# Nanobody variants against a *Nocardia farcinica* recombinase domain

The target is the resolvase/invertase-type recombinase catalytic domain-containing protein of *Nocardia farcinica*.

Target sequence: MTTAIGYIRQEHAGRDTDQLRALIEACAQRRGLDLAEIYIAELKEFMPLLVLLERMHTVHAQVVIAPTAEHIWSHRRAITEQAEMVIARPEQAWPHRHRWPLPDAVRTW

Starting nanobody, numbered sequentially along the chain: EVKLVESGGGLVQPGGSLRLSCAASGSISSFLEMGWYRQTPGKQRDLVADIDIGDNTEYGDSVKGRFTISRDNTKNTVYLQMNSLKPEDTAVYYCYGINFDFNKYWGQGTQVTVSS

Computed backbone of the complex, before any changes:
């Protein structure tokens, strides 16, 4: 079973971290993933991306799941170098070593 | 409905500067990414600059060091400061955005002409 880690940035969590955890848990279940932990980067966290990458290595996570895009989008390039990236709502996934095209690949005129 | 409205285009001399603005009808914090593409007739659109929700920036190779993208959330506006302009920078410049649902938005375009 493929191992996943959840990722929540508290600065984007608002007042309801429990709902965000539930989104990640449900997404992992739908995708048949073994959710090893959910890392919540607290407001004081100096380098949340580095902590996430270290935890991914420790648990051998092959997938990172965020509840919504604002939690993870700024880190997308670094994360996909190491793992598949999944956003639970709306559900979307980018594979390990996804080639991040500049926005030109999003729309051609 | 979200709209992107460009302004600041025009005619400028080589070596000159120009500042493009892109105002969003909603908050620009509603976007995962915003940026600028440009197009000359008969060619594909080229990336000029991109800024994401975390203020990470990317630039097209031909504009690195000359152009700067920035964001002002208090004015709901993304800016492109273009310095050391060259005739090769002549193009229609399009503002662009991707929202949290991954829907894509384009502005109408603004003409920049760099000529003696």
């Amino acid at each position: 079973m493929t191992t996943a880690i959840g990722y929540i940035r508290q600065e984007h969590a608002g007042r309801d971290t429990d709902q965000l955890r539930a989104l990640i848990e449900a997404c992992a279940q739908r995708r048949g993933l073994d959710l090893a932990e959910i890392y919540i980067a607290e407001l004081k966290e100096f380098m949340p991306l580095l902590v996430l990458l270290e935890r991914m290595h420790t648990v051998h996570a092959q997938v990172v799941i965020a509840p919504t895009a604002e939690h993870i989008w700024s880190h997308r390039r670094a994360i996909t170098e190491q793992a598949e990236m999944v956003i639970a709502r709306p559900e979307q996934a980018w594979p390990h070593r996804h080639r991040w095209p500049l926005p030109d690949a999003v729309r051609t005129w | 409905e979200v709209k992107l409205v460009e302004s600041g285009g025009g005619l400028v001399q080589p070596g000159g500067s120009l500042r493009l603005s892109c105002a969003a009808s909603g908050s620009i914090s509603s976007f995962l990414e915003m940026g600028w593409y440009r197009q000359t007739p008969g060619k594909q659109r080229d990336l000029v600059a991109d800024i994401d929700i975390g203020d990470n920036t990317e630039y097209g190779d031909s504009v690195k060091g000359r152009f700067t993208i920035s964001r002002d959330n208090t004015k709901n506006t993304v800016y492109l400061q273009m310095n050391s302009l060259k005739p090769e920078d002549t193009a229609v410049y399009y503002c662009y955005g991707i929202n949290f649902d991954f829907n894509k938005y384009w502005g109408q375009g603004t003409q920049v002409t760099v000529s003696s």

All structures and outcomes below reflect a computational model's view of the interface, and none is a laboratory measurement.

## 1. F102W

F102W is expected to reduce affinity sharply. In the template, initially the starting nanobody, Phe102 of CDR3 packs against the target's Trp73, Ile87, Pro90 and Trp94. The variant has no reliable pose. Tryptophan keeps the aromatic character, so its larger ring may simply not fit this hydrophobic patch.

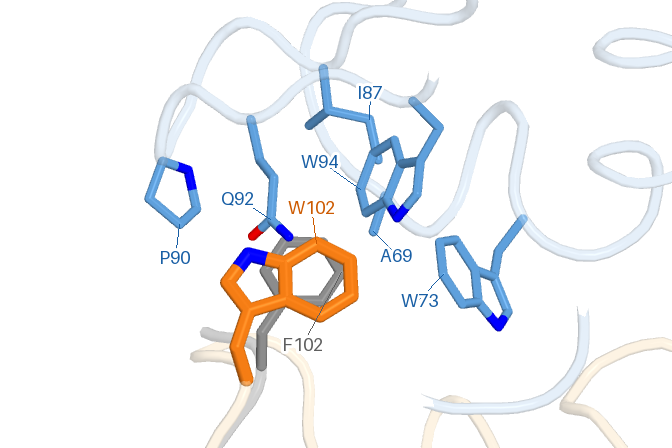
F102W beside target Trp73, Ile87, Pro90 and Trp94, with the old side chain gray, the new one orange and target residues blue. In every panel, a dashed line is a polar contact in that particular model; the text goes by what most predictions agree on, which may be fewer bonds.

## 2. L32A and K104Y

The variant carrying L32A and K104Y ranks worse than the template. Leu32 in CDR1 rests against Ala69 and Trp73 on a target helix, while Lys104 in CDR3 has no consistent contact. The model cannot place the variant with confidence. Alanine probably gives up useful packing, but the two mutations cannot be judged separately.

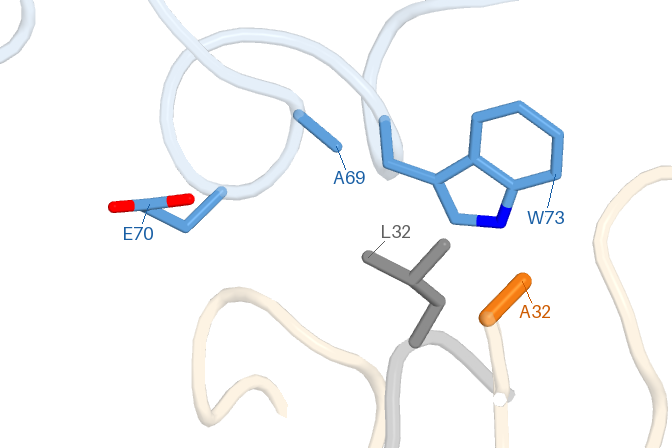
L32A with target Ala69, Glu70 and Trp73.

## 3. L32V and I98E

Together, L32V and I98E are predicted to impair binding severely, and no dependable pose emerges. Valine is shorter than Leu32 and may not reach the target's Ala69 and Trp73. Ile98 in CDR3 makes no stable target contact in the template, although a charge there could disturb the loop. Either change could be responsible.

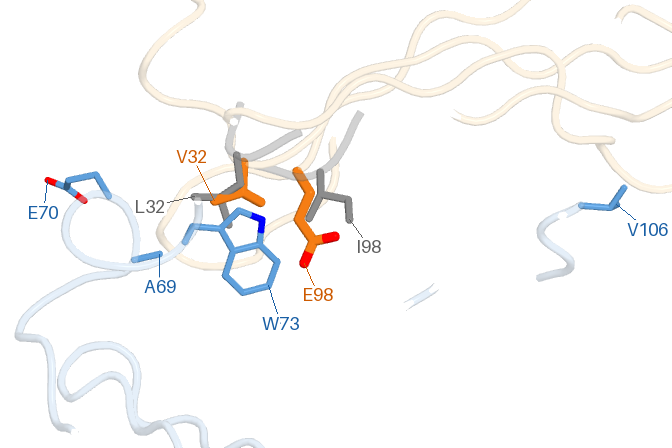
L32V and I98E with target Ala69, Glu70, Trp73 and Val106.

## 4. E33G and F102E

Combining E33G with F102E is predicted to be highly damaging. In the template, Glu33 of CDR1 forms a hydrogen bond to the target's Trp73 and a salt bridge with Arg76. Glycine can supply neither, and glutamate at 102 replaces a ring suited to the hydrophobic patch with a charge. Both changes plausibly contribute, and the binding mode is unresolved.

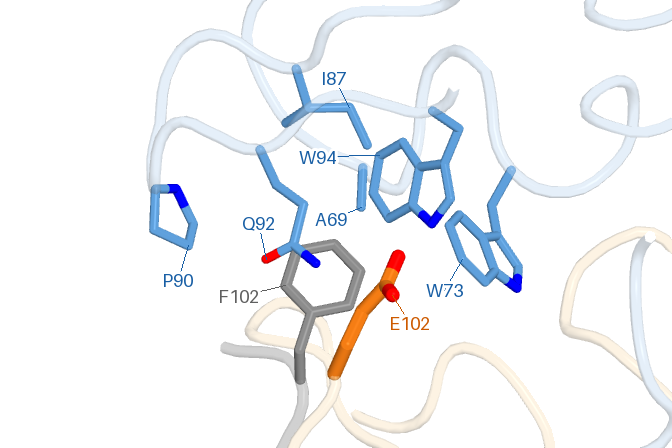
F102E near target Trp73, Ile87, Pro90 and Trp94, with the variant overlaid on the template's pose.

## 5. E33D and I53F

E33D with I53F is expected to enhance affinity. The shorter Asp33 keeps the salt bridge with the target's Arg76, though not the hydrogen bond to Trp73. In CDR2, Ile53 lay against target Trp73, whereas Phe53 packs against His12 and Glu70, perhaps because its broad ring can span those helical residues.

Elsewhere, the binder's Asp50 replaces Asp52 as a partner of Arg76. Binder Tyr37 gains packing on target Pro101, and binder Asn56 loses its hydrogen bond to the backbone of target Ser74. Neither mutation can be credited alone, and both enter the new template.

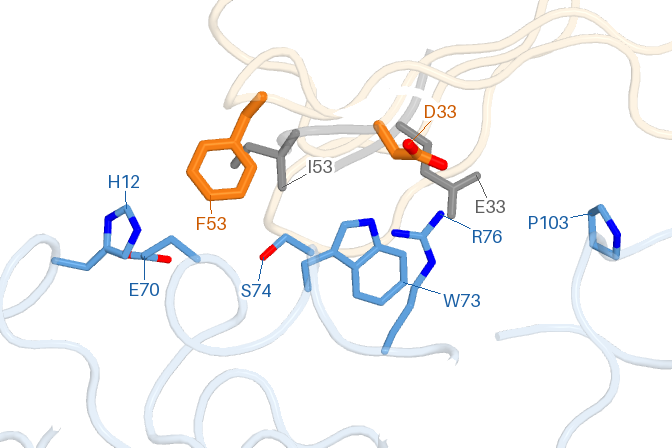
E33D and I53F with target His12, Glu70, Trp73 and Arg76.

## 6. F53P

With F53P, predicted binding is greatly reduced. The template's Phe53 lies against target His12 and Glu70, but the proline variant cannot be positioned reliably. Proline removes the aromatic surface and restricts the backbone, so lost packing and a distorted CDR2 are both possible causes.

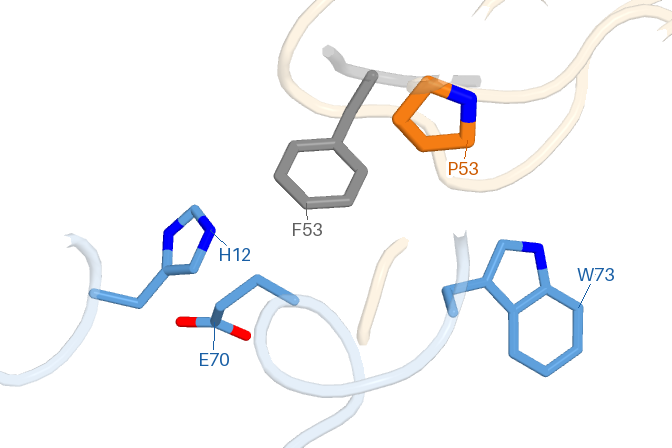
F53P with target His12, Glu70 and Trp73.

## 7. L32I and D33G

The pair L32I and D33G ranks far worse and yields no trustworthy pose. Isoleucine is as hydrophobic as Leu32 but branches closer to the backbone, which may alter the fit against target Ala69 and Trp73. Glycine removes the carboxylate that pairs with target Arg76. The latter is the more drastic chemical change, though its effect is not isolated.

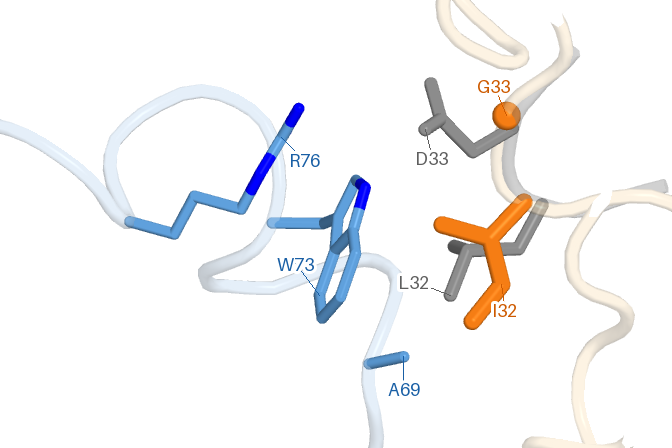
L32I and D33G with target Ala69, Trp73 and Arg76.

## 8. L32Y and F53V

L32Y and F53V together are expected to reduce affinity substantially. Tyrosine may crowd the space that Leu32 fills beside target Ala69 and Trp73, while valine is probably too small to cover His12 and Glu70 as Phe53 does. With the pose uncertain, both explanations remain tentative.

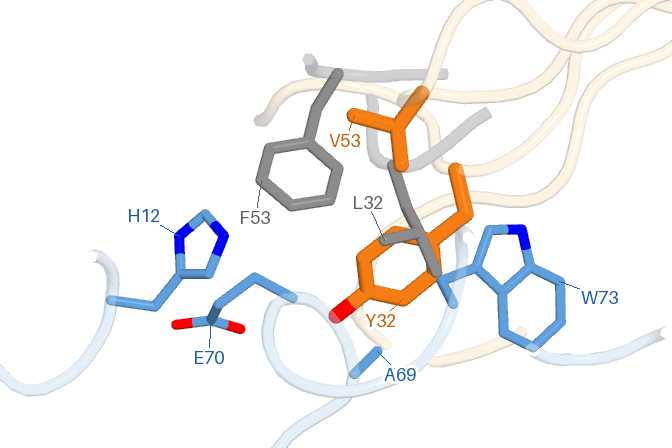
L32Y and F53V with target His12, Ala69, Glu70 and Trp73.

## 9. K104E

K104E is predicted to improve binding markedly. In the current template, Lys104 packs against Pro103 in a target loop, yet Glu104 has no consistent target contact. Instead, the pose shifts. Framework residues Tyr37 and Gln44 gain hydrogen bonds to the target's Arg77 and Arg99, respectively, and binder Asn56 settles against target Ser74. Binder Phe102 loses its packing on target Trp73.

Direct contacts at position 104 do not explain the gain. One possibility is that reversing the charge suits an arginine-rich target surface and permits a better overall placement. The template now carries E33D, I53F and K104E.

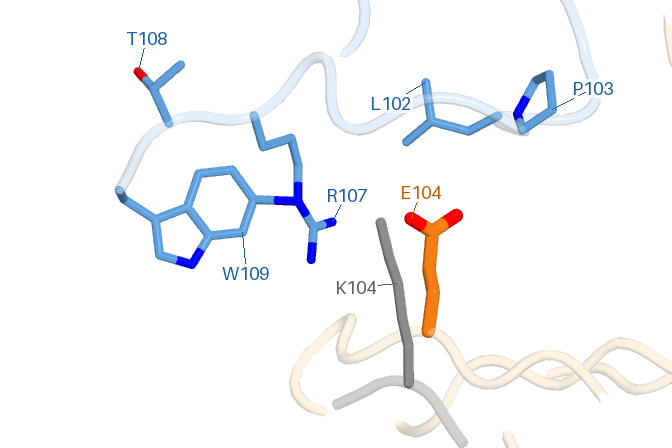
K104E with target Leu102, Pro103, Arg107 and Trp109.

## 10. F102E

On its own, F102E is predicted to be strongly damaging. Phe102 now sits among the target's Ala69, Ile87, Pro90, Gln92 and Trp94, and the variant has no credible pose. Burying a carboxylate in this mostly nonpolar site is probably costly. A negative charge thus fares very differently at binder positions 102 and 104.

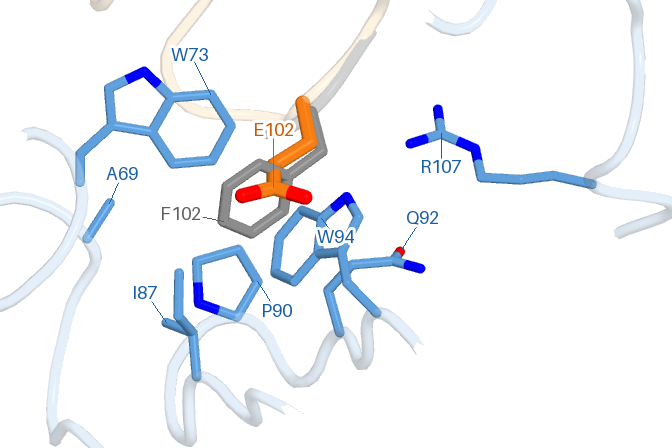
F102E near target Ala69, Ile87, Pro90, Gln92 and Trp94, with the variant overlaid on the template's pose.

## 11. F53K

Predicted binding is much reduced by F53K. Lys53 keeps neither of the ring's contacts with target His12 and Glu70, and it forms no lasting salt bridge with that glutamate. The binder's Phe100 also leaves Glu70, while Phe102 regains target Trp73. This part of the target appears to favor a flat packing surface over a flexible, complementary charge.

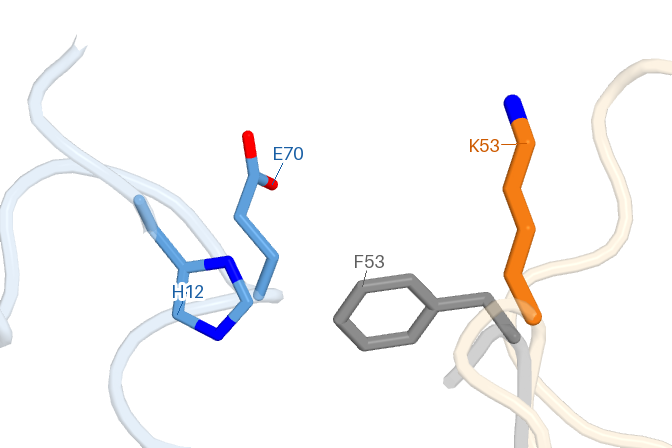
F53K with target His12 and Glu70.

## 12. F100G

F100G ranks far below the template. Phe100 in CDR3 packs against the target's Glu70, whereas glycine only grazes Pro90. In the binder's CDR2, Phe53 loses target His12 and Asn56 loses Ser74, although Phe102 in CDR3 again reaches Trp73. These wider losses suggest that the ring at 100 also helps hold the neighboring loop against the target.

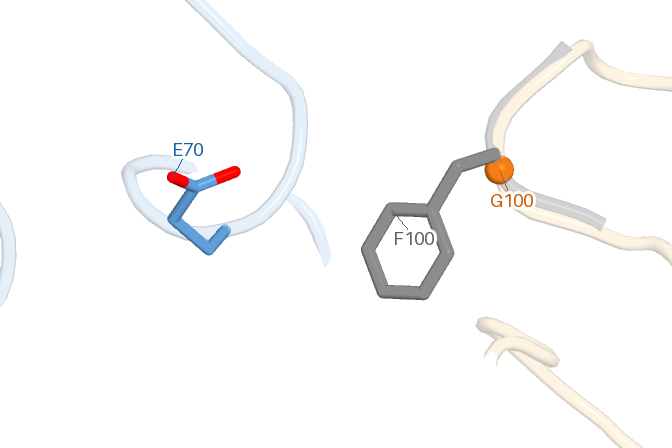
F100G with target Glu70.

## 13. F102P

A large reduction in affinity is expected for F102P, which leaves the model without a convincing pose. Proline is nonpolar but probably too compact to replace Phe102 against target Ala69, Ile87, Pro90, Gln92 and Trp94. It may also bend CDR3 unfavorably.

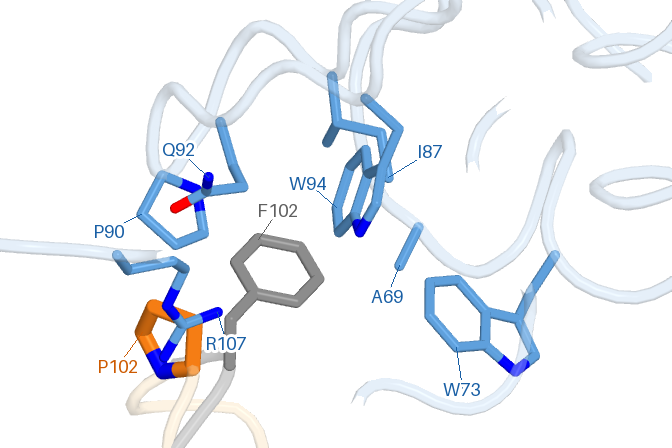
F102P near target Ala69, Ile87, Pro90, Gln92 and Trp94, with the variant overlaid on the template's pose.

## 14. F53I and N56D

F53I combined with N56D is predicted to impair binding considerably. Ile53 loses the packing on target His12 and Glu70 and does not recover its original contact with Trp73. Asp56 only brushes target Ser74 and Arg77, whereas Asn56 packed against Ser74.

The pose shifts, breaking the framework hydrogen bonds to target Arg77 and Arg99 and separating binder Ile98 from target Trp73. Binder Arg45, Asp52 and Phe102 regain contacts with target Trp109, Arg76 and Trp73, respectively, but these apparently do not compensate. The result fits a preference for phenylalanine at 53, though N56D may share the blame.

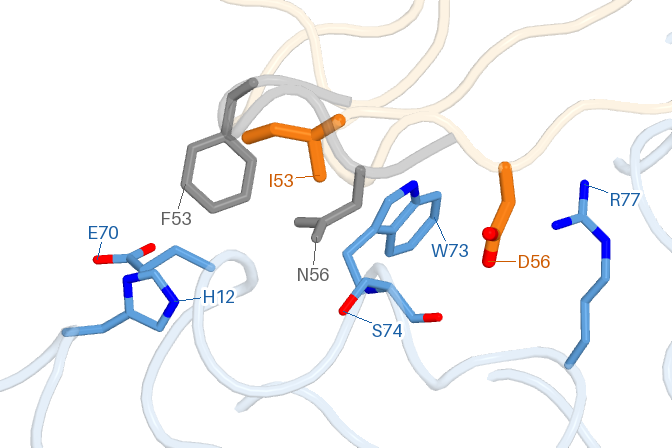
F53I and N56D with target His12, Glu70, Trp73, Ser74 and Arg77.

## 15. D33G and F102M

The variant with D33G and F102M ranks much worse. In the template, Asp33 packs against and hydrogen-bonds to target Trp73 and forms a salt bridge with Arg76. Gly33 retains none of this. In a shifted pose, Met102 keeps target Pro90, Gln92 and Trp94 and gains Trp73, but loses Ala69 and Ile87. Methionine can therefore occupy part of the patch, and its own cost cannot be separated from that of losing the aspartate.

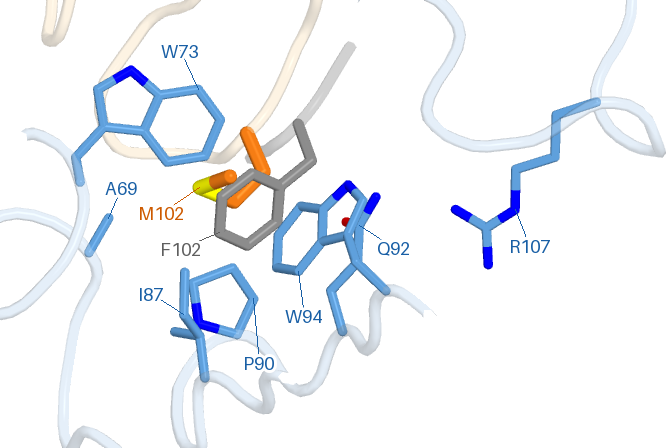
F102M with target Ala69, Trp73, Ile87, Pro90, Gln92 and Trp94.

## 16. D50W and F53G

Introducing D50W and F53G is predicted to be very damaging, and no reliable pose is found. Asp50 in CDR2 forms salt bridges with the target's Arg76 and Arg77, which a bulky, neutral tryptophan cannot make. Glycine at 53 removes the ring lying against target His12 and Glu70. Either loss might account for the result.

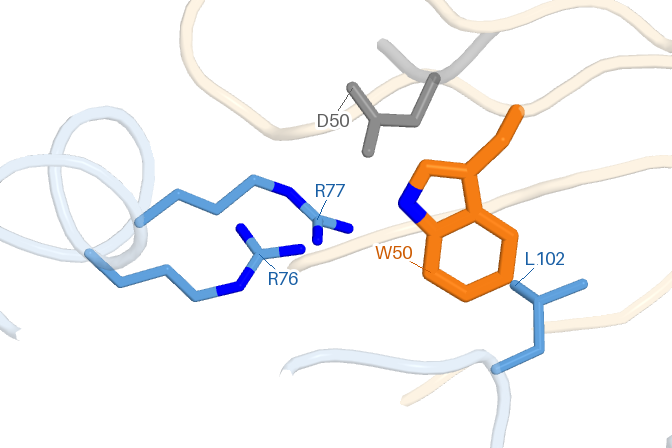
D50W with target Arg76, Arg77 and Leu102.

## The best design and the target's preferences

The best design is variant 9, carrying E33D, I53F and K104E. It ranks far better than the starting nanobody, and its interface is predicted with moderate confidence.

Final sequence: EVKLVESGGGLVQPGGSLRLSCAASGSISSFLDMGWYRQTPGKQRDLVADIDFGDNTEYGDSVKGRFTISRDNTKNTVYLQMNSLKPEDTAVYYCYGINFDFNEYWGQGTQVTVSS

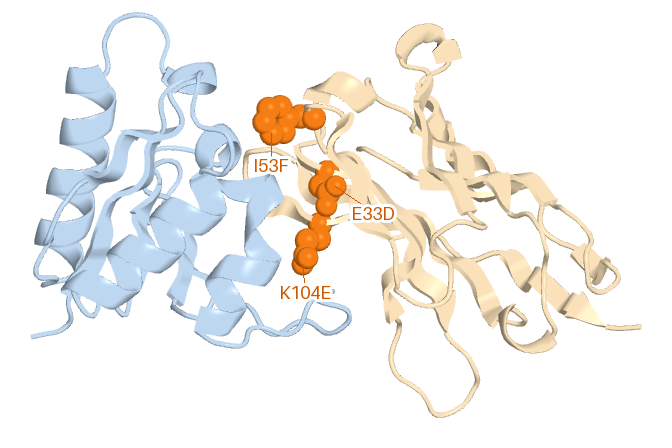
The final complex, with the target pale blue, the binder pale orange and the side chains that differ from the start as orange spheres.

The predictions favor phenylalanine at three binder positions, each supported by single mutations. Phe102 fills the patch around target Ile87, Pro90 and Trp94, Phe53 covers His12 and Glu70, and Phe100 also rests on Glu70. Leu32 and Ile98 add aliphatic packing on target Trp73, although they were changed only alongside other residues.

Acidic side chains appear to suit the target's helical arginines: binder Asp33 pairs with Arg76, Glu58 with Arg77, and Asp50 with both. Glutamate is favored over lysine at binder position 104 despite making no stable contact. From the framework, Tyr37 and Gln44 hydrogen-bond to target Arg77 and Arg99, while Tyr37 and Trp106 pack on Pro101.

The predictions argue against tryptophan, glutamate or proline at binder position 102, lysine or proline at 53, and glycine at 100. Less directly, they discourage replacing Leu32 or removing the carboxylates at 33 and 50. Overall, they favor closely fitted aromatic rings on the target's packing surfaces, with negative charge directed toward its arginines and kept out of the hydrophobic patch.